# Reshaping a nanobody against an HxlR family regulator

The target is an HxlR family transcriptional regulator from Mycobacteriales, or possibly one domain of it. The binding site spans helices, strands and connecting loops, mixing charged side chains with small nonpolar patches.

Target sequence: MNSHCEPFVADCQLRLATDLVAHAWDPVVLSALRAGPRRRRELLAGIGGISDKVFSQALTRLRASGLIDRADDNARGVIYQLTDLGASLANGPLAALAQWAAENGNAVRTAQEHYSSRAAASGERLVASTARK

Starting nanobody: EVQLVESGGGLVQPGGSLRLSCAASDYISSFNWMGWYRQAPGKGREFVAAIYRSGITLYADSVKGRFTISRDNSKNTVYLQMNSLRAEDTAVYYCAAYRTTDGYKTYWGQGTQVTVSS

The two are predicted to dock like this:
Amino acid sequence: MNSHCEPFVADCQLRLATDLVAHAWDPVVLSALRAGPRRRRELLAGIGGISDKVFSQALTRLRASGLIDRADDNARGVIYQLTDLGASLANGPLAALAQWAAENGNAVRTAQEHYSSRAAASGERLVASTARK
Amino acid sequence: EVQLVESGGGLVQPGGSLRLSCAASDYISSFNWMGWYRQAPGKGREFVAAIYRSGITLYADSVKGRFTISRDNSKNTVYLQMNSLRAEDTAVYYCAAYRTTDGYKTYWGQGTQVTVSS
């Protein structure tokens, strides 16, 4: 019995998945760890553009979801790395999403620009731009 | 105590191939992942490849498409097939095994030298 989800089980499962990476930096951290385990400083520096506080929050959420763990490596000290679950997510769905974005990002950007031009010409206010940096 | 013993290193010409083996003293299925790191003289130890208990593999960008990690549970051995070798692949290659039940501990082998030169 699938009592975990409301009707439209596919919508429920998709929402569960997107909630796991709803914060914008979480999938970026997971993707960075596909290149192997990293010390905190190495991971932070390699990502770039993220504050230490936001990065710490991302690490906490990802550990809480069982997607990464923090390990003691005698040769390298404390490191972060993908769990088996995290590796399946990063190498599967996230890799596919990144590939789709690489292939289709220009088309999306073009459509957004065209819509913005038409909205401005017609006097429609475009709500959308990201206020977050 | 877990022991990892690497073998299969050697001298090879650019474009050549080598296959490294890592025999474990414990069942390899008991580790969350096993894999390979390498260290060139004067440099830090760098991740090469890992295979997770589930069979999922990860590779460093510098070796993708050229190296393949695999395992044989019946022989308690993990392999690294290295093709299209380049001079920058010259390093000591270390087997590593990671297990959460041992307190999130990584075990290391003693290393095997791989030298790629003409």

Numbering runs sequentially along each chain, with no antibody scheme. Every structure here is computed, so every effect on binding is a prediction and not a measurement.

At the outset, the binder's CDR2 loop lies against target residues Leu82 to Asn91, while CDR3 meets the target's Asp69, Ala71 and Gln81. Framework residues reach the target's Ala35 to Pro37 and Asp73 to Arg76. Each candidate makes replacements in the binder and is compared with the reference, the best design so far.

## Y52F, S54R and I56N

Do Y52F, S54R and I56N strengthen binding? No, predicted binding weakens sharply, and no reliable pose emerges. In the reference, binder Tyr52 hydrogen-bonds to the target's Leu82 backbone and rests against Leu82, Thr83, Asp84 and Ala87. Phenylalanine lacks the hydroxyl for that bond. Binder Ser54's bonding to target Asp84 and Ile56's packing on target Ala87 and Ser88 are also at stake, so blame cannot be assigned.

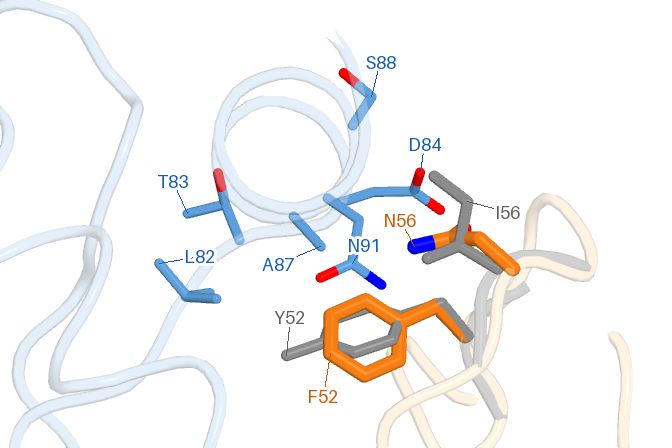
Y52F and I56N laid onto the reference pose near target Leu82, Asp84 and Ala87, with old side chains gray, new ones orange and target residues blue. The close-ups each come from a single predicted structure, whose polar contacts are dashed; the discussion ignores those that don't recur across predictions.

## N32T

Would N32T hurt the binder's grip? No, it is expected to improve it, and this candidate becomes the reference. In CDR1, Asn32 has no steady partner, whereas threonine grazes target Asp84. Binder Ile56 gains packing against target Asn91, while binder Thr57 loses its backbone hydrogen bond there. The branched threonine may settle the neighbouring loops, though these small shifts hardly explain the gain.

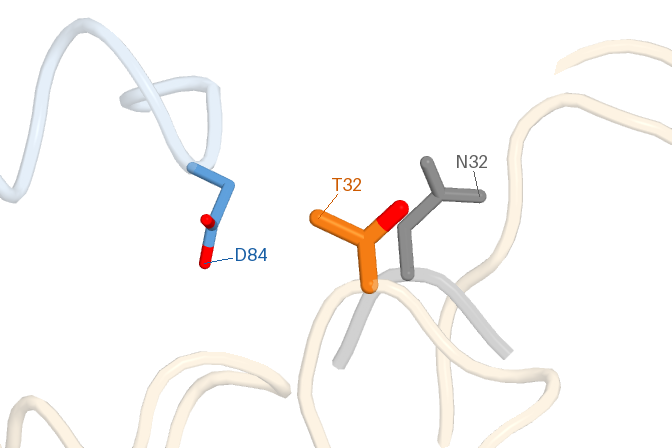
N32T beside target Asp84.

## I56S, L58K and R99K

What verdict would you give I56S, L58K and R99K? Strongly unfavourable: predicted binding falls, with no dependable pose. Serine shrinks the side chain covering target Ala87, Ser88 and Asn91. Lysine puts a positive charge where binder Leu58 leans on target Arg34, which could cause repulsion. Binder Arg99 has no steady contact to lose.

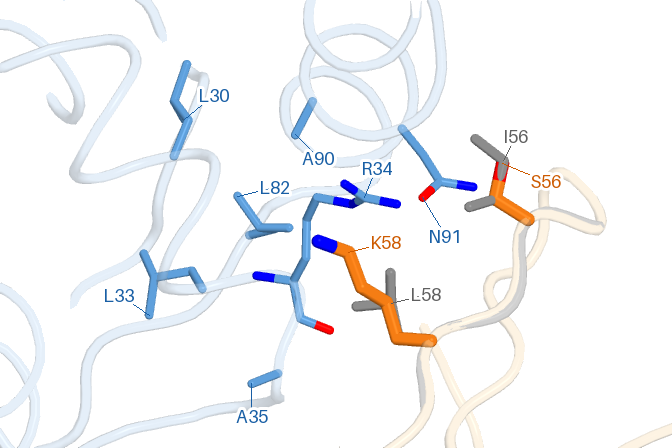
I56S and L58K laid onto the reference pose near target Arg34, Leu82 and Asn91.

## R53H, L58E and Y104N

Do R53H, L58E and Y104N tighten binding? No, it is modelled as far weaker, and the binder's placement is uncertain. Binder Arg53 only brushes target Asp84, but Leu58 lies against target Arg34, and Tyr104 covers target Asp69 and Ala71. Glutamate might seem a natural partner for Arg34, yet any attraction fails to rescue this combination, perhaps because nonpolar surface is lost in both CDR2 and CDR3.

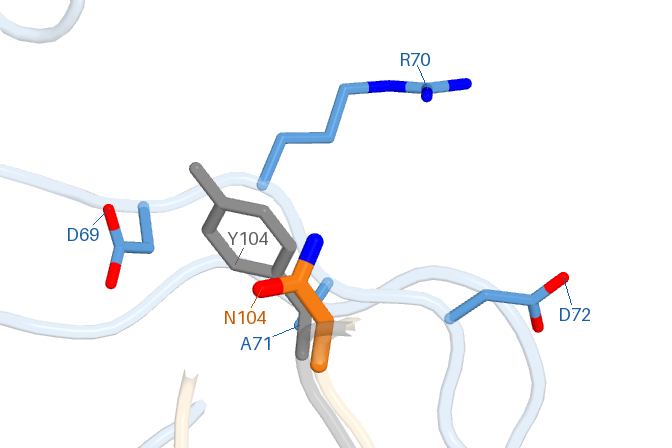
Y104N laid onto the reference pose beside target Asp69 to Asp72.

## T57D, Y98L and Y104M

Would T57D, Y98L and Y104M loosen the grip? Yes, greatly, according to the prediction, which finds no trustworthy pose. Binder Tyr98 hydrogen-bonds to target Asp69 and lies on Ala71 and Gln81, and leucine cannot supply that bond. Methionine removes the neighbouring ring, while aspartate adds charge where binder Thr57 skims target Asn91. Losing both tyrosines is a plausible cause.

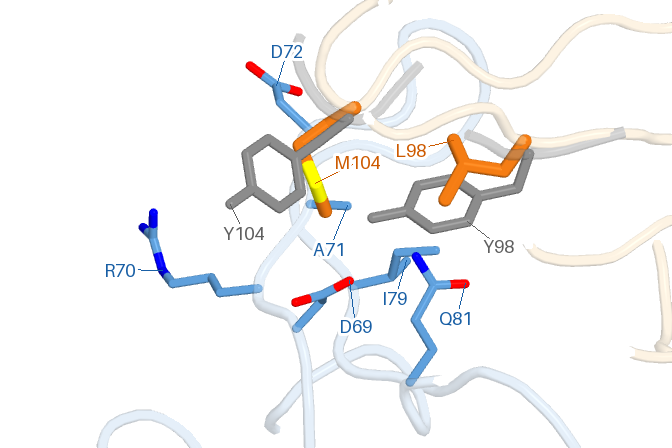
Y98L and Y104M laid onto the reference pose near target Asp69, Ala71 and Gln81.

## W33Y, S54Y and T106N

How would you judge W33Y, S54Y and T106N? Unfavourable: computed binding goes down. Binder Tyr33 preserves tryptophan's hydrogen bond to target Gln81. Binder Asn106 makes a backbone bond with target Asp72, where threonine had no steady contact, and binder Arg53 gains a salt bridge to target Asp84. However, Tyr54 merely rests against Asp84, where serine formed hydrogen bonds. New contacts evidently need not add up to a better design.

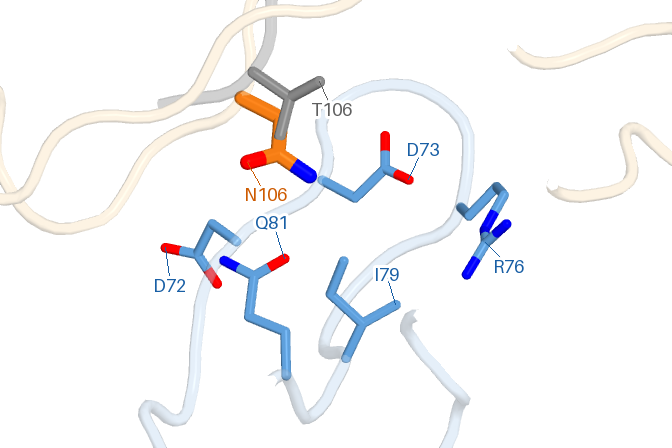
T106N near target Asp72, Asp73 and Arg76.

## Y104L

Does Y104L alone bring stronger binding? No, predicted binding weakens. Leucine keeps tyrosine's contact with target Ala71 but loses the one with Asp69. A purely nonpolar side chain probably suits this partly charged strand less well than one with a long reach and a polar tip.

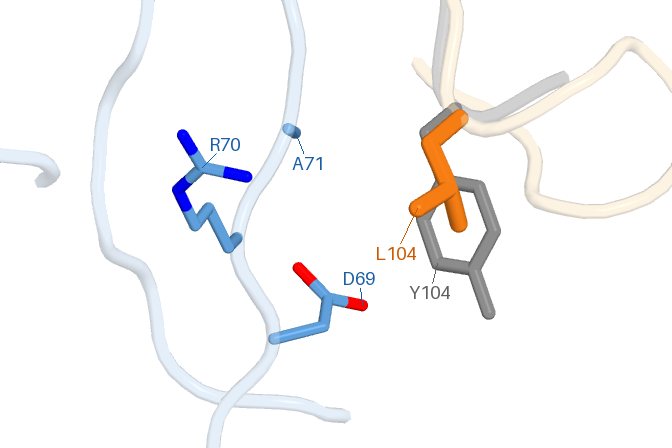
Y104L beside target Asp69, Arg70 and Ala71.

## S54K, Y59W and Y104K

Would S54K, Y59W and Y104K hurt the grip? No, they are predicted to improve it, giving a new reference. The replaced residues explain little. Binder Lys54 gives up serine's bonds to target Asp84, and Trp59 grazes target Arg34 and Ala35 as tyrosine did. Binder Lys104 loses the ring's packing and sits near the like-charged target Arg63.

The gain may lie elsewhere, since binder Arg53 now packs and forms a salt bridge with Asp84, and binder Leu58 reaches target Leu82. Added positive charge may also suit the site's aspartates.

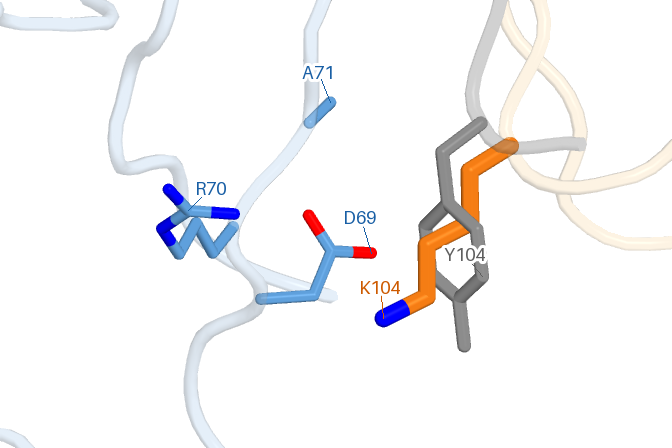
Y104K beside target Asp69, Arg70 and Ala71.

## Y52E, L58V and K104Y

What is your verdict on Y52E, L58V and K104Y? Very unfavourable: modelled binding drops, and no convincing pose remains. Glutamate replaces binder Tyr52's broad ring with a negative charge beside target Asp84, a likely mismatch. Valine shortens the side chain touching target Arg34 and Leu82. Removing the binder's lysine from near target Arg63 does not compensate.

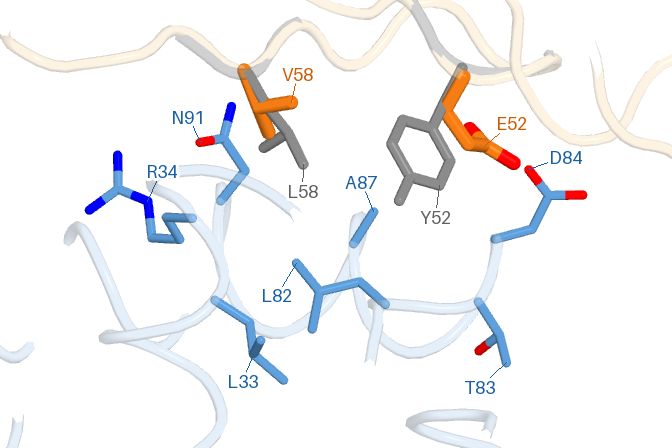
Y52E and L58V laid onto the reference pose near target Arg34, Leu82 and Asp84.

## T32S, W59Y and Y98H

Do T32S, W59Y and Y98H strengthen binding? No, it is predicted to be much weaker, without a credible pose. Binder Thr32 and Trp59 touch the target only lightly, at Asp84 and at Arg34 and Ala35 respectively. Histidine may be too short to reproduce binder Tyr98's bond to target Asp69, though the other replacements could also contribute.

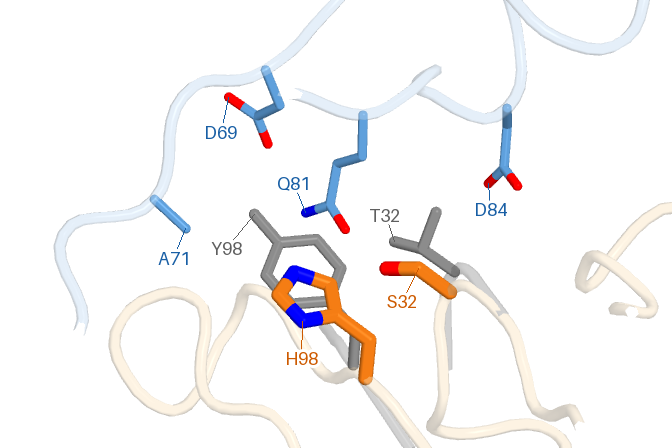
Y98H and T32S with target Asp69, Ala71, Gln81 and Asp84.

## T57N, K104Q and T106D

Would T57N, K104Q and T106D weaken the hold? Yes, a large loss is expected. In this reference, binder Thr106 hydrogen-bonds to target Asp73 and Arg76. Aspartate gains a salt bridge to Arg76 but presses against the like-charged Asp73, which may outweigh it. Binder Gln104 only skims target Asp69 to Ala71, and Asn57 grazes target Asn91 as threonine did. Binder Tyr98 gains a bond to target Gln81, while framework Arg45 leaves target Ala75.

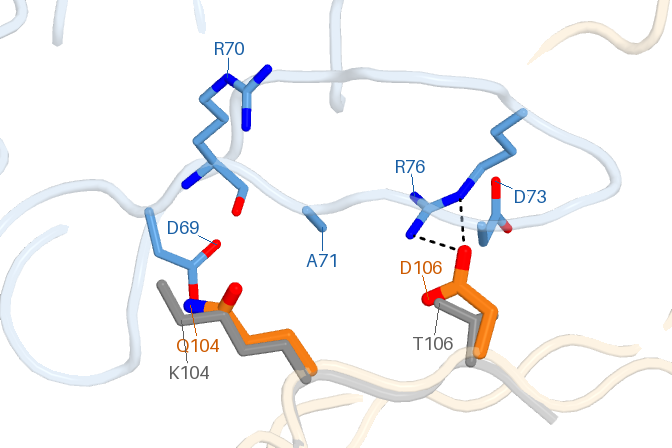
T106D and K104Q near target Asp69, Ala71, Asp73 and Arg76.

## I56N

How would you rate I56N by itself? Neutral: predicted binding is about flat, and the reference stays. Asparagine keeps isoleucine's packing on target Ala87 but loses Ser88 and Asn91. Meanwhile binder Lys54 gains packing and a backbone bond with target Asp84, as binder Arg53 loses its packing there. This position apparently tolerates a polar side chain of similar size.

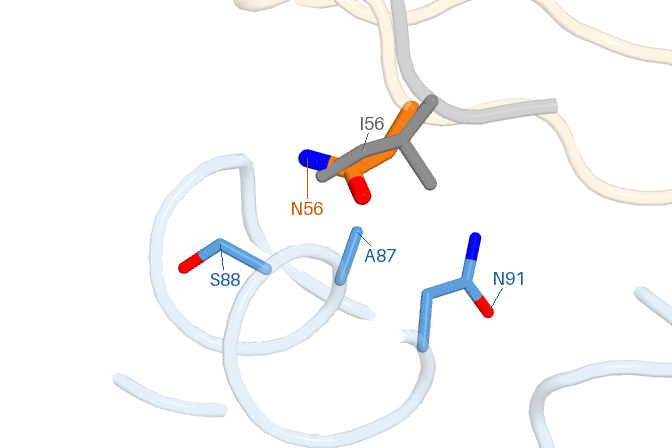
I56N beside target Ala87, Ser88 and Asn91.

## R53S, I56N and K104Y

Do R53S, I56N and K104Y bring tighter binding? No, computed binding weakens greatly. Binder Ser53 hydrogen-bonds to target Asp84 but forfeits arginine's salt bridge. Binder Tyr104 settles against target Asp69, Asn56 touches target Ala87 and Ser88 but not Asn91, and framework Arg45 loses target Ala75. Since I56N alone is neutral, suspicion falls on removing positive charge near the target's aspartates.

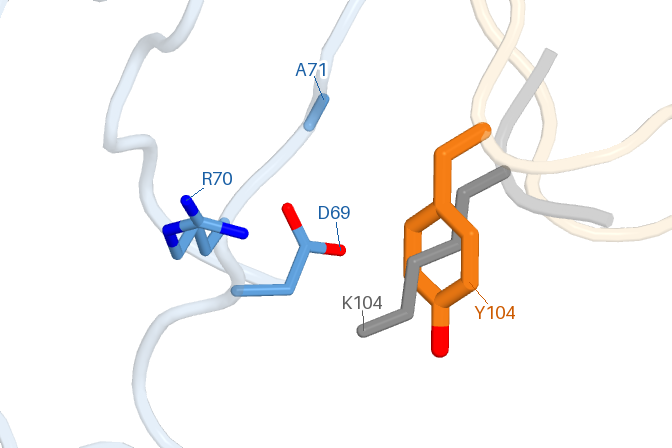
K104Y beside target Asp69, Arg70 and Ala71.

## Y52L, Y98R and T100S

Would Y52L, Y98R and T100S hurt the grip? Yes, severely in the prediction, which yields no secure pose. Binder Thr100 scarcely reaches target Asp69, so losing the tyrosines probably matters more. Leucine cannot bond to the target's Leu82 backbone, and arginine, although opposite in charge to Asp69, may fit poorly over target Ala71 and Gln81.

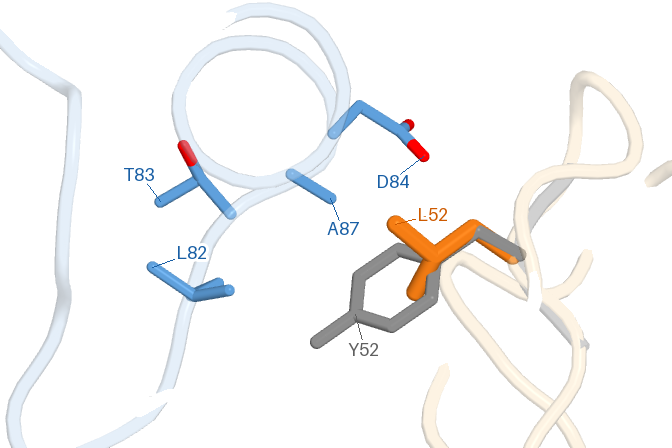
Y52L laid onto the reference pose beside target Leu82, Thr83, Asp84 and Ala87.

## K54R, I56N and D102G

What verdict would you give K54R, I56N and D102G? Favourable: predicted binding goes up, and this candidate becomes the reference. Where binder Lys54 had no steady partner, arginine forms a salt bridge and a backbone bond with target Asp84, lies against Asp84 and Leu85, and hydrogen-bonds to Ser88. Binder Asn56 covers target Ala87, Ser88 and Asn91, as isoleucine did. Binder position 102 has no steady contact before or after.

Binder Arg53 trades its salt bridge and packing at Asp84 for a backbone bond, while binder Trp59 and Lys104 gain bonds to the backbones of target Arg34 and Arg70 respectively. Arginine's broad, multiply bonding tip offers a tempting explanation, but removing the negative Asp102 may help too. The first candidate also carried Arg54 and Asn56, alongside Phe52, so context matters.

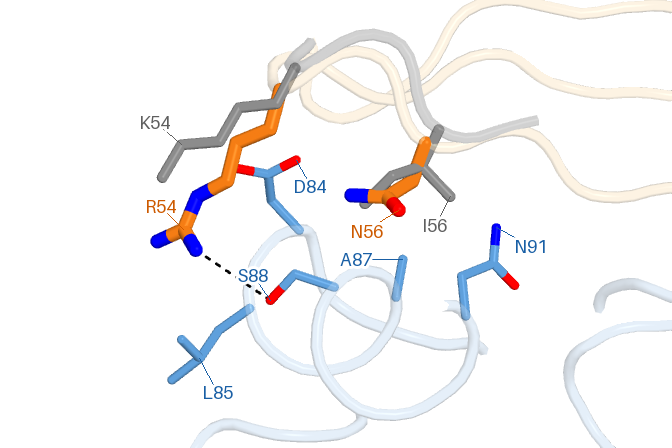
K54R and I56N with target Asp84, Leu85, Ala87, Ser88 and Asn91.

## T57S

Does T57S strengthen binding? No, predicted binding roughly matches the reference, which is kept. Serine retains threonine's hydrogen bond to target Asn91, presumably because it comes from the binder's backbone. Binder Trp59 loses its bond to target Arg34 at no evident cost.

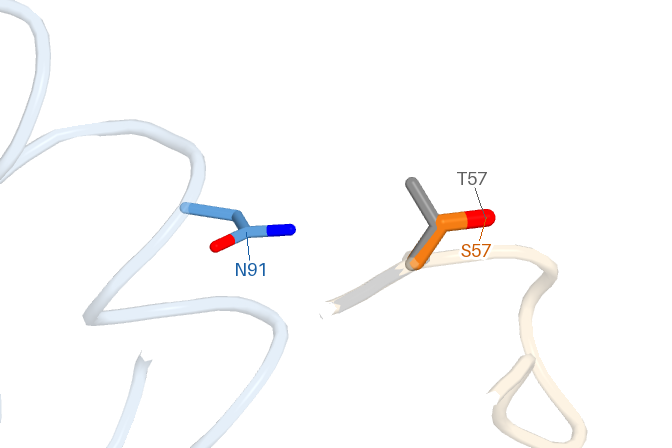
T57S beside target Asn91.

## R53T

Would R53T hurt the grip? No, modelled binding holds about steady, and the reference stands. Threonine keeps arginine's backbone bond to target Asp84, although binder Asn56 loses target Asn91 and Trp59 loses its bond to target Arg34. With binder Arg54 supplying the salt bridge, the neighbouring charge seems dispensable.

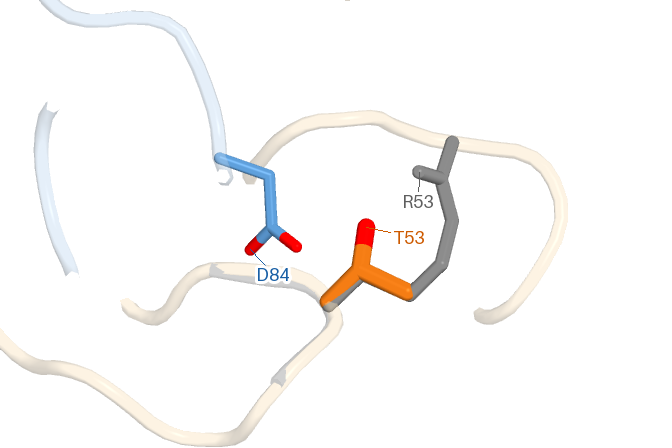
R53T beside target Asp84.

## What this target wants

The best design is the candidate that adds K54R, I56N and D102G. Relative to the start it carries N32T, S54R, I56N, Y59W, D102G and Y104K, and it is predicted to bind far better, with a confidently modelled interface.

Final nanobody: EVQLVESGGGLVQPGGSLRLSCAASDYISSFTWMGWYRQAPGKGREFVAAIYRRGNTLWADSVKGRFTISRDNSKNTVYLQMNSLRAEDTAVYYCAAYRTTGGKKTYWGQGTQVTVSS

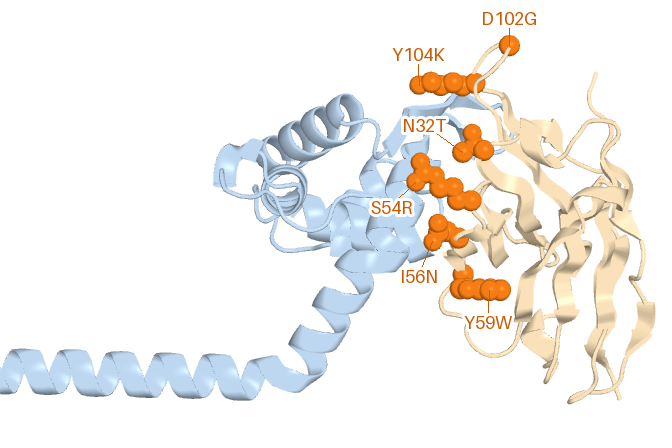
The whole final complex, with the target pale blue, the binder pale orange and side chains that differ from the start as orange spheres.

The predictions favor keeping binder Tyr52 and Tyr98, whose rings provide packing and whose hydroxyls can bond to the target's Leu82 backbone and Asp69. They also favor Leu58 against target Arg34 and Leu82. Every candidate replacing any of these fares far worse, though always with other replacements present.

Around target Asp84, the predictions favor Thr32 and a positive CDR2 partner, here Arg54. In CDR3, they favor the combination with Lys104 reaching the target's Arg70 backbone and neutral Thr106 bridging target Asp73 and Arg76. Binder Trp33 bonds to target Gln81, and the untested framework residues Tyr37, Phe47 and Trp108 cover the target's Ala35 to Pro37, Ala75 and Arg76.

There is latitude for isoleucine or asparagine at binder position 56, threonine or serine at 57, and threonine at 53 once Arg54 is present. The predictions argue against leucine at 104, against giving up the anchoring tyrosines, and against combinations that set acidic side chains beside the target's Asp73 or Asp84.